# A helical minibinder against a Nif11 domain-containing protein

The target, a Nif11 domain-containing protein: MDRQALDEALADRYDADERSRRIVSRQAQDLADSCRIARDLGYPLSVEDVLANLDDAPEGHTLVERWNWWLGALDLSHGGYERFRVRPDVAGLDQSE

The starting binder, 66 residues long: SRERQIKIAIELIESFEDIVRKFGLEKVILLLRGEFKDDSARGREFRSRLEAALKGIRILIKSLMQ

A model of the two together, with the target as the first chain:
Amino acid sequence: MDRQALDEALADRYDADERSRRIVSRQAQDLADSCRIARDLGYPLSVEDVLANLDDAPEGHTLVERWNWWLGALDLSHGGYERFRVRPDVAGLDQSE
Amino acid sequence: SRERQIKIAIELIESFEDIVRKFGLEKVILLLRGEFKDDSARGREFRSRLEAALKGIRILIKSLMQ
């Protein structure tokens, strides 16, 4: 999967800072390289697939929240996807309780 | 194997039941009808968790159909 193409697509699609895009693009590359999507769902992960799944997340979710939401759904469905989540403090997300 | 897939499906159903138990069936029905309007932190958490469970079920079903 083309990590730079994903970063550019995220910048076009979401109001997210550079750090959030970099982290999500890196995690998406790691997810693709793991071959878990190919094993569990039968197709190689593409930029379009990432965008479509992030777009399914509830309105008002930030980019990192959308990523973690999708990974949560994958983990509920097949297991073993928790390791690809982004920690909120690493992404610089609002930590309000 | 089909036995593993059945176990995963049961765990998904149990996760959905836990959401219903924690938040109430009325909120689930409102969300499914597009009528859930609570934008508070609690309301956003409920929407996120329920929609993730539904997404997980769709992912599992798609994987079974390939």

The site is largely helical. Target Trp69, Ala73, Leu74, Leu76 and Leu41 offer nonpolar surface, accompanied by polar Asn53, Asp56, His61, Ser77 and His78. The binder lays its third helix along this surface, with support from its first. All structures and outcomes here are computed, and none is confirmed by experiment.

## The central helix and its flank

It seems from the prediction that p.Ser48Arg+p.Glu51Pro, placed in the starting design, is highly unfavorable to binding. Binder Ser48 hydrogen-bonds to target His61 and, through a backbone contact, Trp69, while binder Glu51 rests on target Pro58. The variant has no reliable pose. Proline may disrupt the helix and arginine may crowd the site, but their effects cannot be separated.

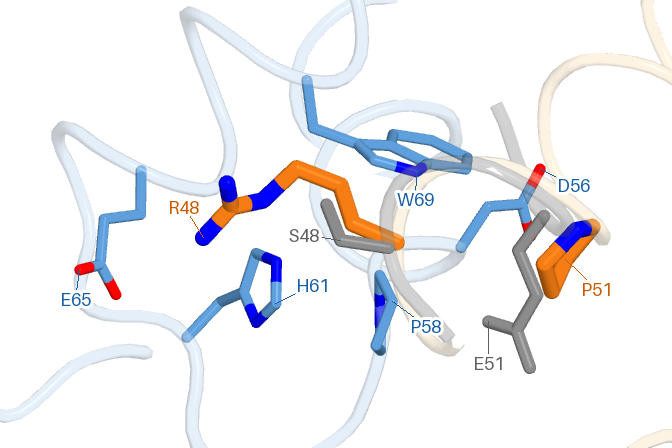
The p.Ser48Arg+p.Glu51Pro variant overlaid on the earlier pose, with old side chains gray, new ones orange, and target residues, including Pro58, His61 and Trp69, blue. In every panel, a dashed line is a polar contact in that particular model; a bond that most other predictions lack is treated as absent in the text.

All told, the p.Lys55His variant is predicted to bind more weakly. Binder Lys55 lies across target Trp69 and Ala73, hydrogen-bonds to Asn53 and forms a salt bridge with Asp56. Histidine, shorter and mostly neutral, probably cannot do all three jobs, although its placement is uncertain.

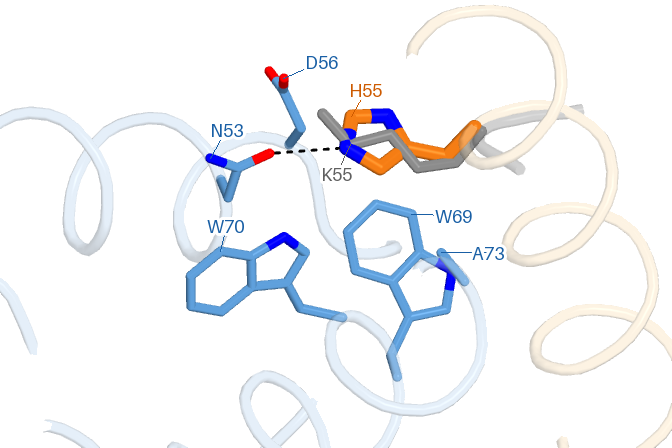
Replacement p.Lys55His beside target Asn53, Asp56 and Trp69.

The computed change in binding for p.Ile8Gln+p.Leu12Tyr is a large decrease. In the binder's first helix, both original residues touch target Ser77, and Leu12 also meets target Leu76. No dependable arrangement emerges for the variant; added polarity, added bulk or both may spoil this flank.

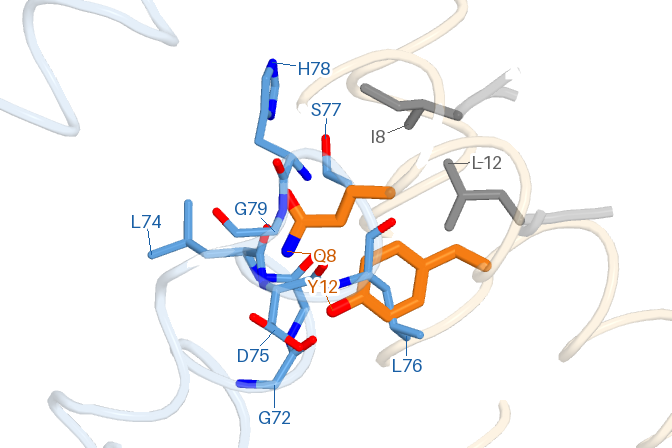
The p.Ile8Gln+p.Leu12Tyr variant on the earlier pose, near target Leu76 and Ser77.

The modelled effect of p.Ser63Tyr on binding is a large reduction. Binder Ser63 touches target Leu41 and hydrogen-bonds to His78. Tyrosine carries its hydroxyl much farther out, on a ring that may not fit, and the complex becomes poorly defined.

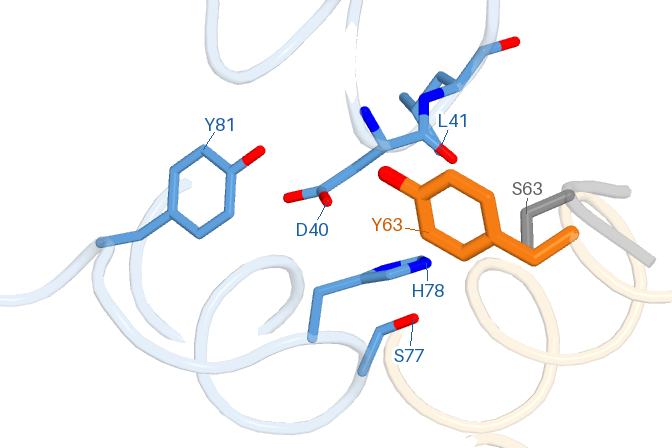
Replacement p.Ser63Tyr on the earlier pose, near target Leu41 and His78.

The pair p.Ile8Tyr+p.Lys55Asn appears to impair predicted binding severely. Asparagine lacks the charge and reach that binder Lys55 brings to target Asp56, and tyrosine enlarges the side chain facing target Ser77. Without a trustworthy pose, either could be responsible.

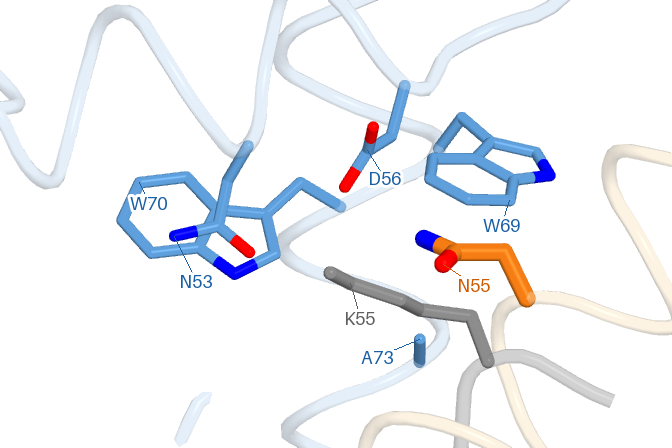
Replacement p.Lys55Asn beside target Asn53, Asp56 and Trp69.

It seems that p.Gly56Leu is highly unfavorable to modelled binding. Binder Gly56 lies close enough to target Ser77 for a backbone hydrogen bond. The leucine variant finds no convincing fit, suggesting too little room for a large branched side chain.

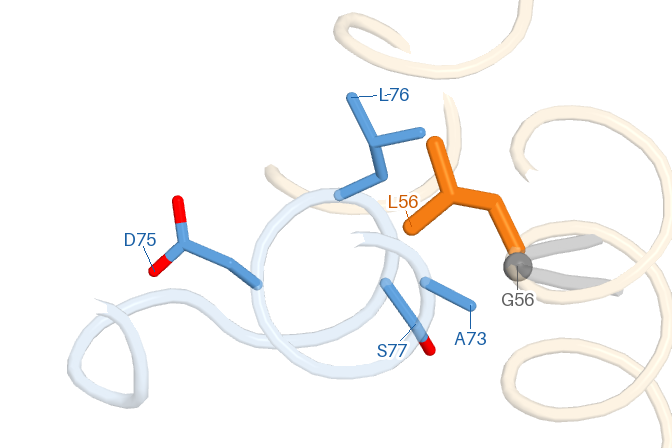
Replacement p.Gly56Leu on the earlier pose, facing target Ala73, Leu76 and Ser77.

All told, the p.Ile59Tyr design is expected to bind more weakly. Binder Ile59 nestles among target Leu41, Ala73, Leu74 and Ser77. Tyrosine cannot be placed with confidence and is plausibly too long for this mostly nonpolar hollow. The starting sequence remains the working design.

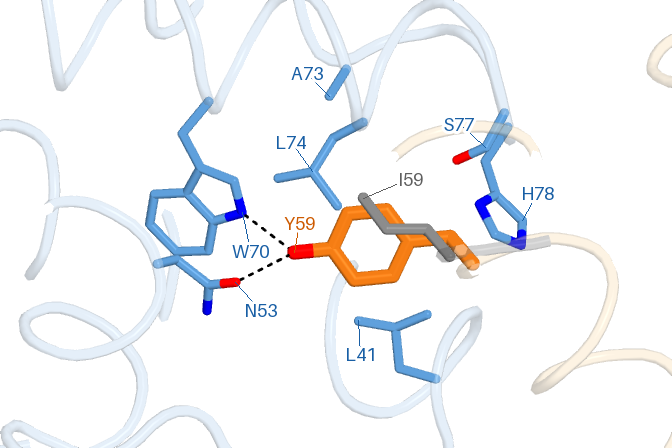
Replacement p.Ile59Tyr among target Leu41, Ala73, Leu74 and Ser77.

## Along the third helix to target Trp69

For p.Arg42Tyr, the computed change in binding is essentially none. Neither side chain at this binder position keeps a steady contact with the target, so the indifference is unsurprising. Arginine stays.

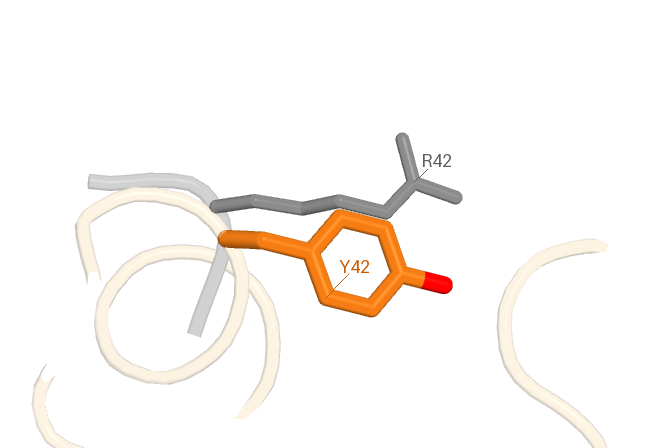
Replacement p.Arg42Tyr, with no target residue near enough to draw.

The predicted effect of p.Ala52Arg, judged against the working design, is an improvement. Binder Ala52 touches only target Trp69, whereas arginine extends to Gly72 and Ala73 as well. Its long aliphatic stem probably supplies useful packing. Elsewhere, binder Arg4 gains a hydrogen bond to the backbone of target His78. This becomes the working design.

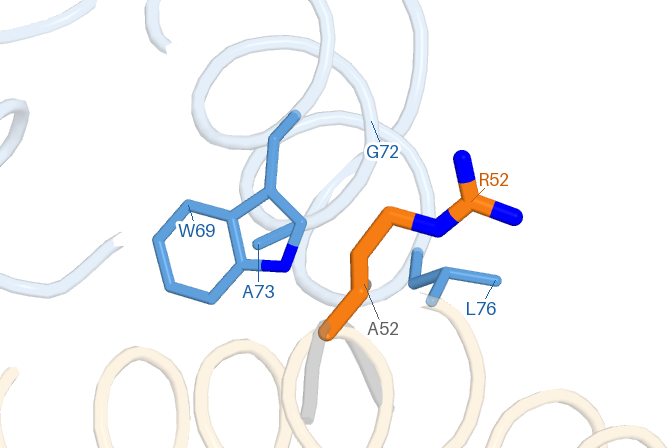
Replacement p.Ala52Arg beside target Trp69, Gly72 and Ala73.

The pair p.Glu51Lys+p.Leu60Phe appears to weaken computed binding greatly. In the working design, binder Glu51 only grazes target Pro58 and Trp69, and binder Leu60 has a backbone hydrogen bond with target Ser77. These modest contacts do not explain the loss of a credible pose, and the pair is set aside.

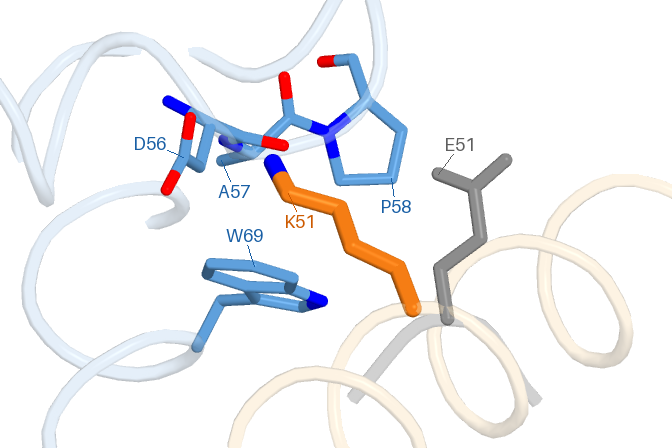
Replacement p.Glu51Lys on the earlier pose, near target Asp56, Pro58 and Trp69.

It seems that p.Leu12Met is strongly unfavorable to predicted binding. Binder Leu12 sits against target Leu76; methionine's contacts are unresolved. Since both side chains are hydrophobic, leucine's compact, branched shape may be what matters.

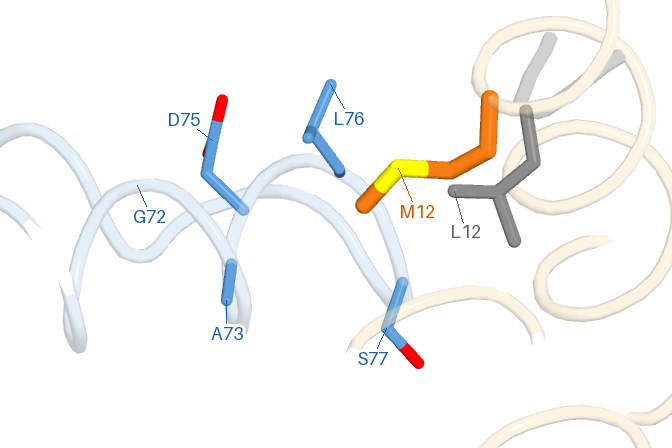
Replacement p.Leu12Met on the earlier pose, near target Leu76.

All told, the p.Arg52Leu variant is modelled to bind far more weakly. Arginine's packing along target Trp69, Gly72 and Ala73 gives way to an uncertain complex. Alanine is tolerated here, so lost charge alone is an unlikely cause; leucine's branching may fit this surface poorly.

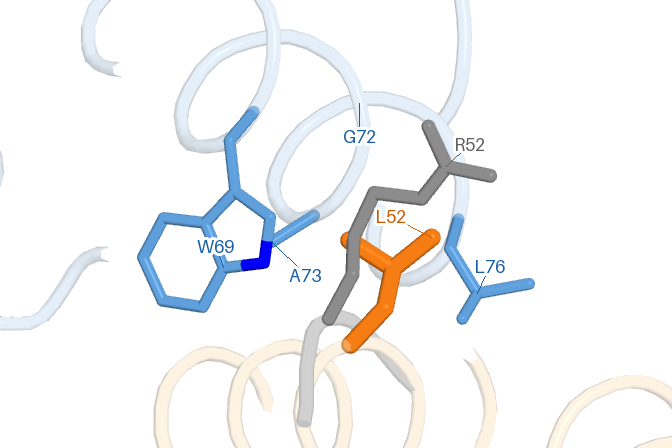
Replacement p.Arg52Leu beside target Trp69, Gly72 and Ala73.

The expected change in binding for p.Glu51Lys+p.Gly56Pro is a steep decrease, with no well-defined pose. Proline could distort the binder helix just where Gly56 bonds to target Ser77. The charge reversal near target Pro58 may also contribute, having now appeared in two poor designs. The working design still carries only p.Ala52Arg.

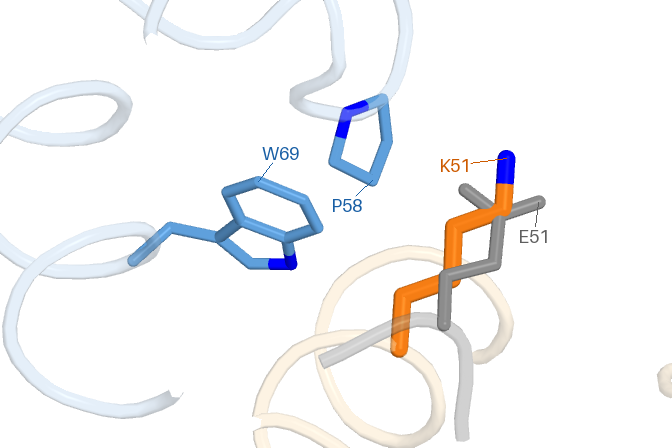
Replacement p.Glu51Lys on the earlier pose, near target Pro58 and Trp69.

## The binder's C-terminus and the surface around target Leu76

The computed effect of p.Gln66Met on binding is about neutral. The binder's terminal Gln66 leans on target Leu41, and methionine also reaches Gly42. Extra contact at a potentially mobile chain end may be worth little, and the replacement is not kept.

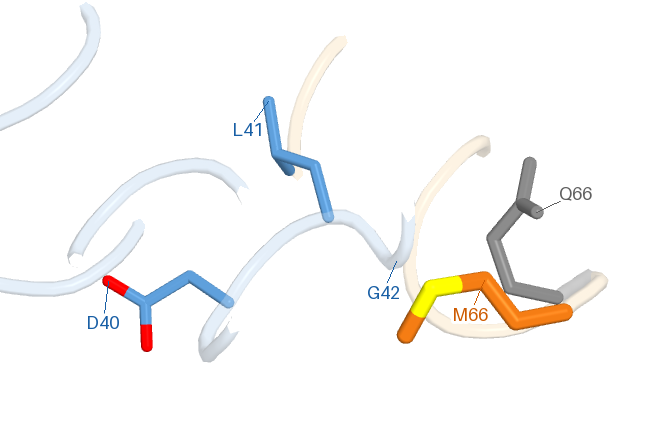
Replacement p.Gln66Met beside target Leu41 and Gly42.

On its own, p.Leu60Phe appears to improve predicted binding, and it joins the working design. Binder Phe60 keeps leucine's backbone hydrogen bond to target Ser77, while binder Gly56 loses its own, so the contacts leave the gain unexplained. The result does implicate p.Glu51Lys, alone or in combination, in the earlier poor showing of p.Glu51Lys+p.Leu60Phe.

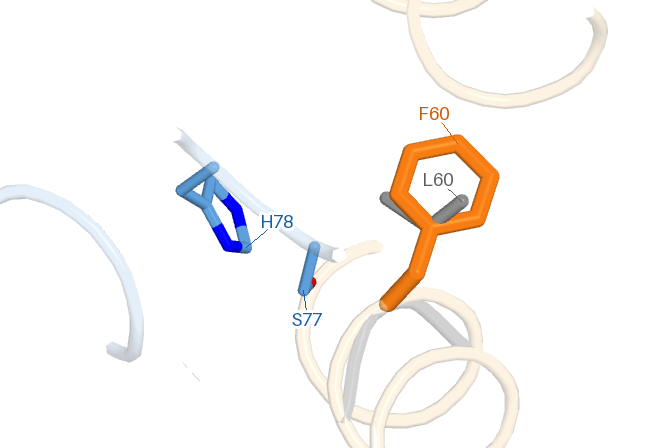
Replacement p.Leu60Phe beside target Ser77 and His78.

It seems that p.Arg52Ala+p.Gly56Ala is inconsequential for modelled binding. Binder position 52 retreats to target Trp69 alone. Meanwhile binder Ala56 packs against target Ala73, Leu76 and Ser77, a surface glycine scarcely reaches, and restores the backbone hydrogen bond to Ser77. Binder Arg4 also gains a salt bridge with target Asp40. Gains and losses may cancel, and the working design is unchanged.

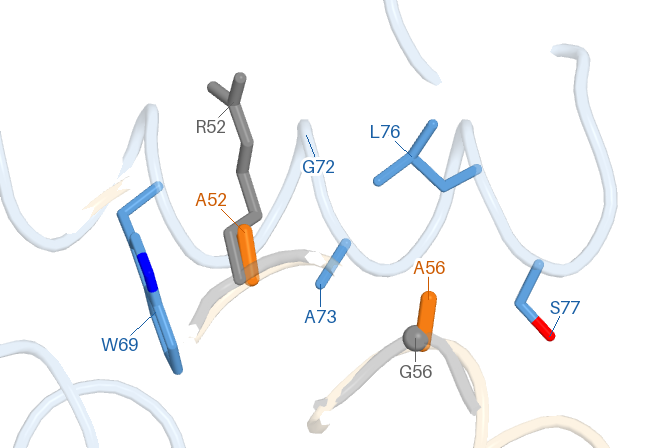
Replacements p.Arg52Ala+p.Gly56Ala along target Trp69, Ala73, Leu76 and Ser77.

All told, the p.Ser15Glu+p.Gly56Ala variant is predicted to bind more strongly, and both replacements are carried forward. Binder position 15 merely brushes target Leu76 before and after, whereas binder Ala56 again settles against target Ala73, Leu76 and Ser77. Binder Arg52 now reaches target Leu76 too, although it approaches the like charge of target Arg85. A methyl group filling a small gap is a plausible explanation, but neither replacement is tested alone.

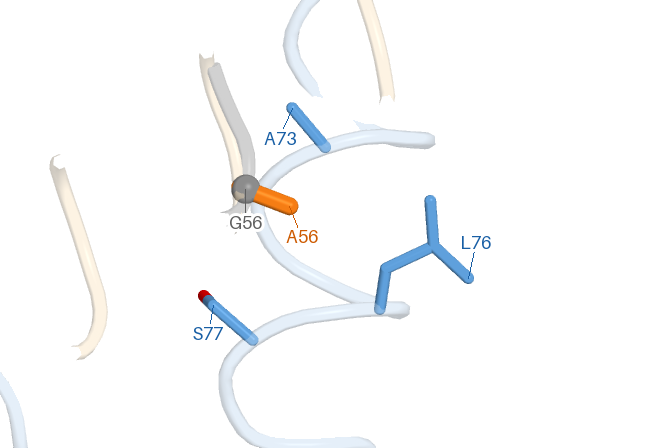
Replacement p.Gly56Ala facing target Ala73, Leu76 and Ser77.

The computed change in binding for p.Leu12Tyr+p.Ser48Leu is a large decrease, and neither is retained. Binder Tyr12 still meets target Leu76. Binder Leu48 keeps the backbone bond with target Trp69 but trades serine's hydrogen bond to His61 for packing against Pro58 and His61. Binder Arg52 also loses contact with target Leu76. The missing polar bond or disturbed packing could each account for the decline.

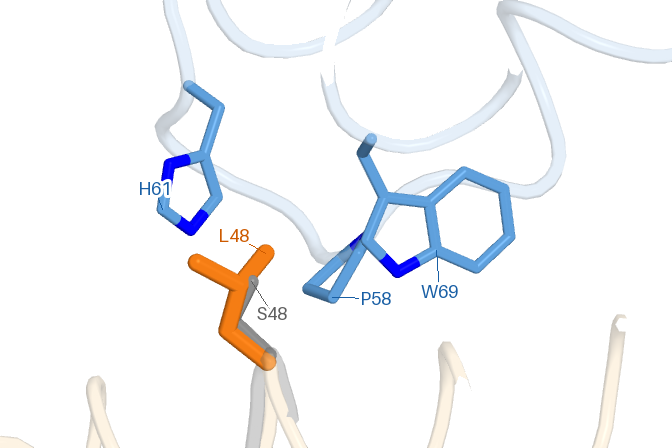
Replacement p.Ser48Leu beside target Pro58, His61 and Trp69.

## The interface as a whole

The best design of the series carries p.Ser15Glu+p.Ala52Arg+p.Gly56Ala+p.Leu60Phe. Its interface is confidently modelled, and its predicted binding ranks far above that of the start.

Its sequence is: SRERQIKIAIELIEEFEDIVRKFGLEKVILLLRGEFKDDSARGREFRSRLERALKAIRIFIKSLMQ

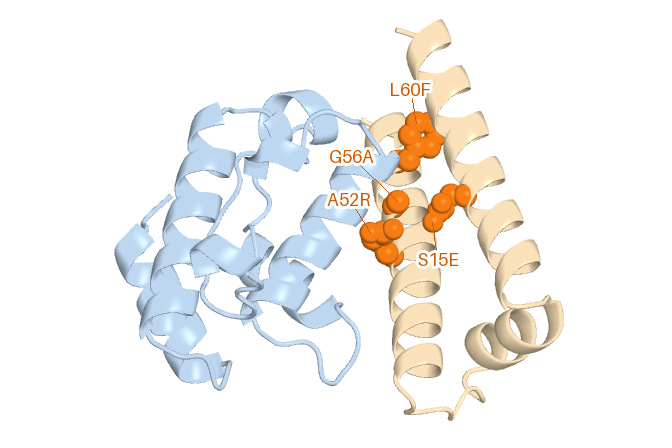
The final complex, with the target pale blue, the binder pale orange and side chains differing from the start shown as orange spheres.

The predictions favor a binder whose third helix fits closely along the target. Binder Lys55 supplies a long cation for target Asn53 and Asp56, and binder Ile59 an aliphatic group for the hollow by target Leu41 and Leu74. Small polar serines at binder positions 48 and 63 suit target His61 and His78. Arginine is preferred at binder position 52, along target Trp69, and phenylalanine at 60, for unclear reasons. Position 56 should stay small, with alanine favored in the company of Glu15 and Arg52. On the first helix, binder Ile8 and Leu12 cover target Ser77 and Leu76.

The predictions disfavor leucine at binder positions 52 and 56, tyrosine at 59 and 63, histidine at 55 and even methionine at 12. Prolines in the third helix, lysine at 51 and bulky residues at 48 also look risky, although that evidence comes only from paired replacements.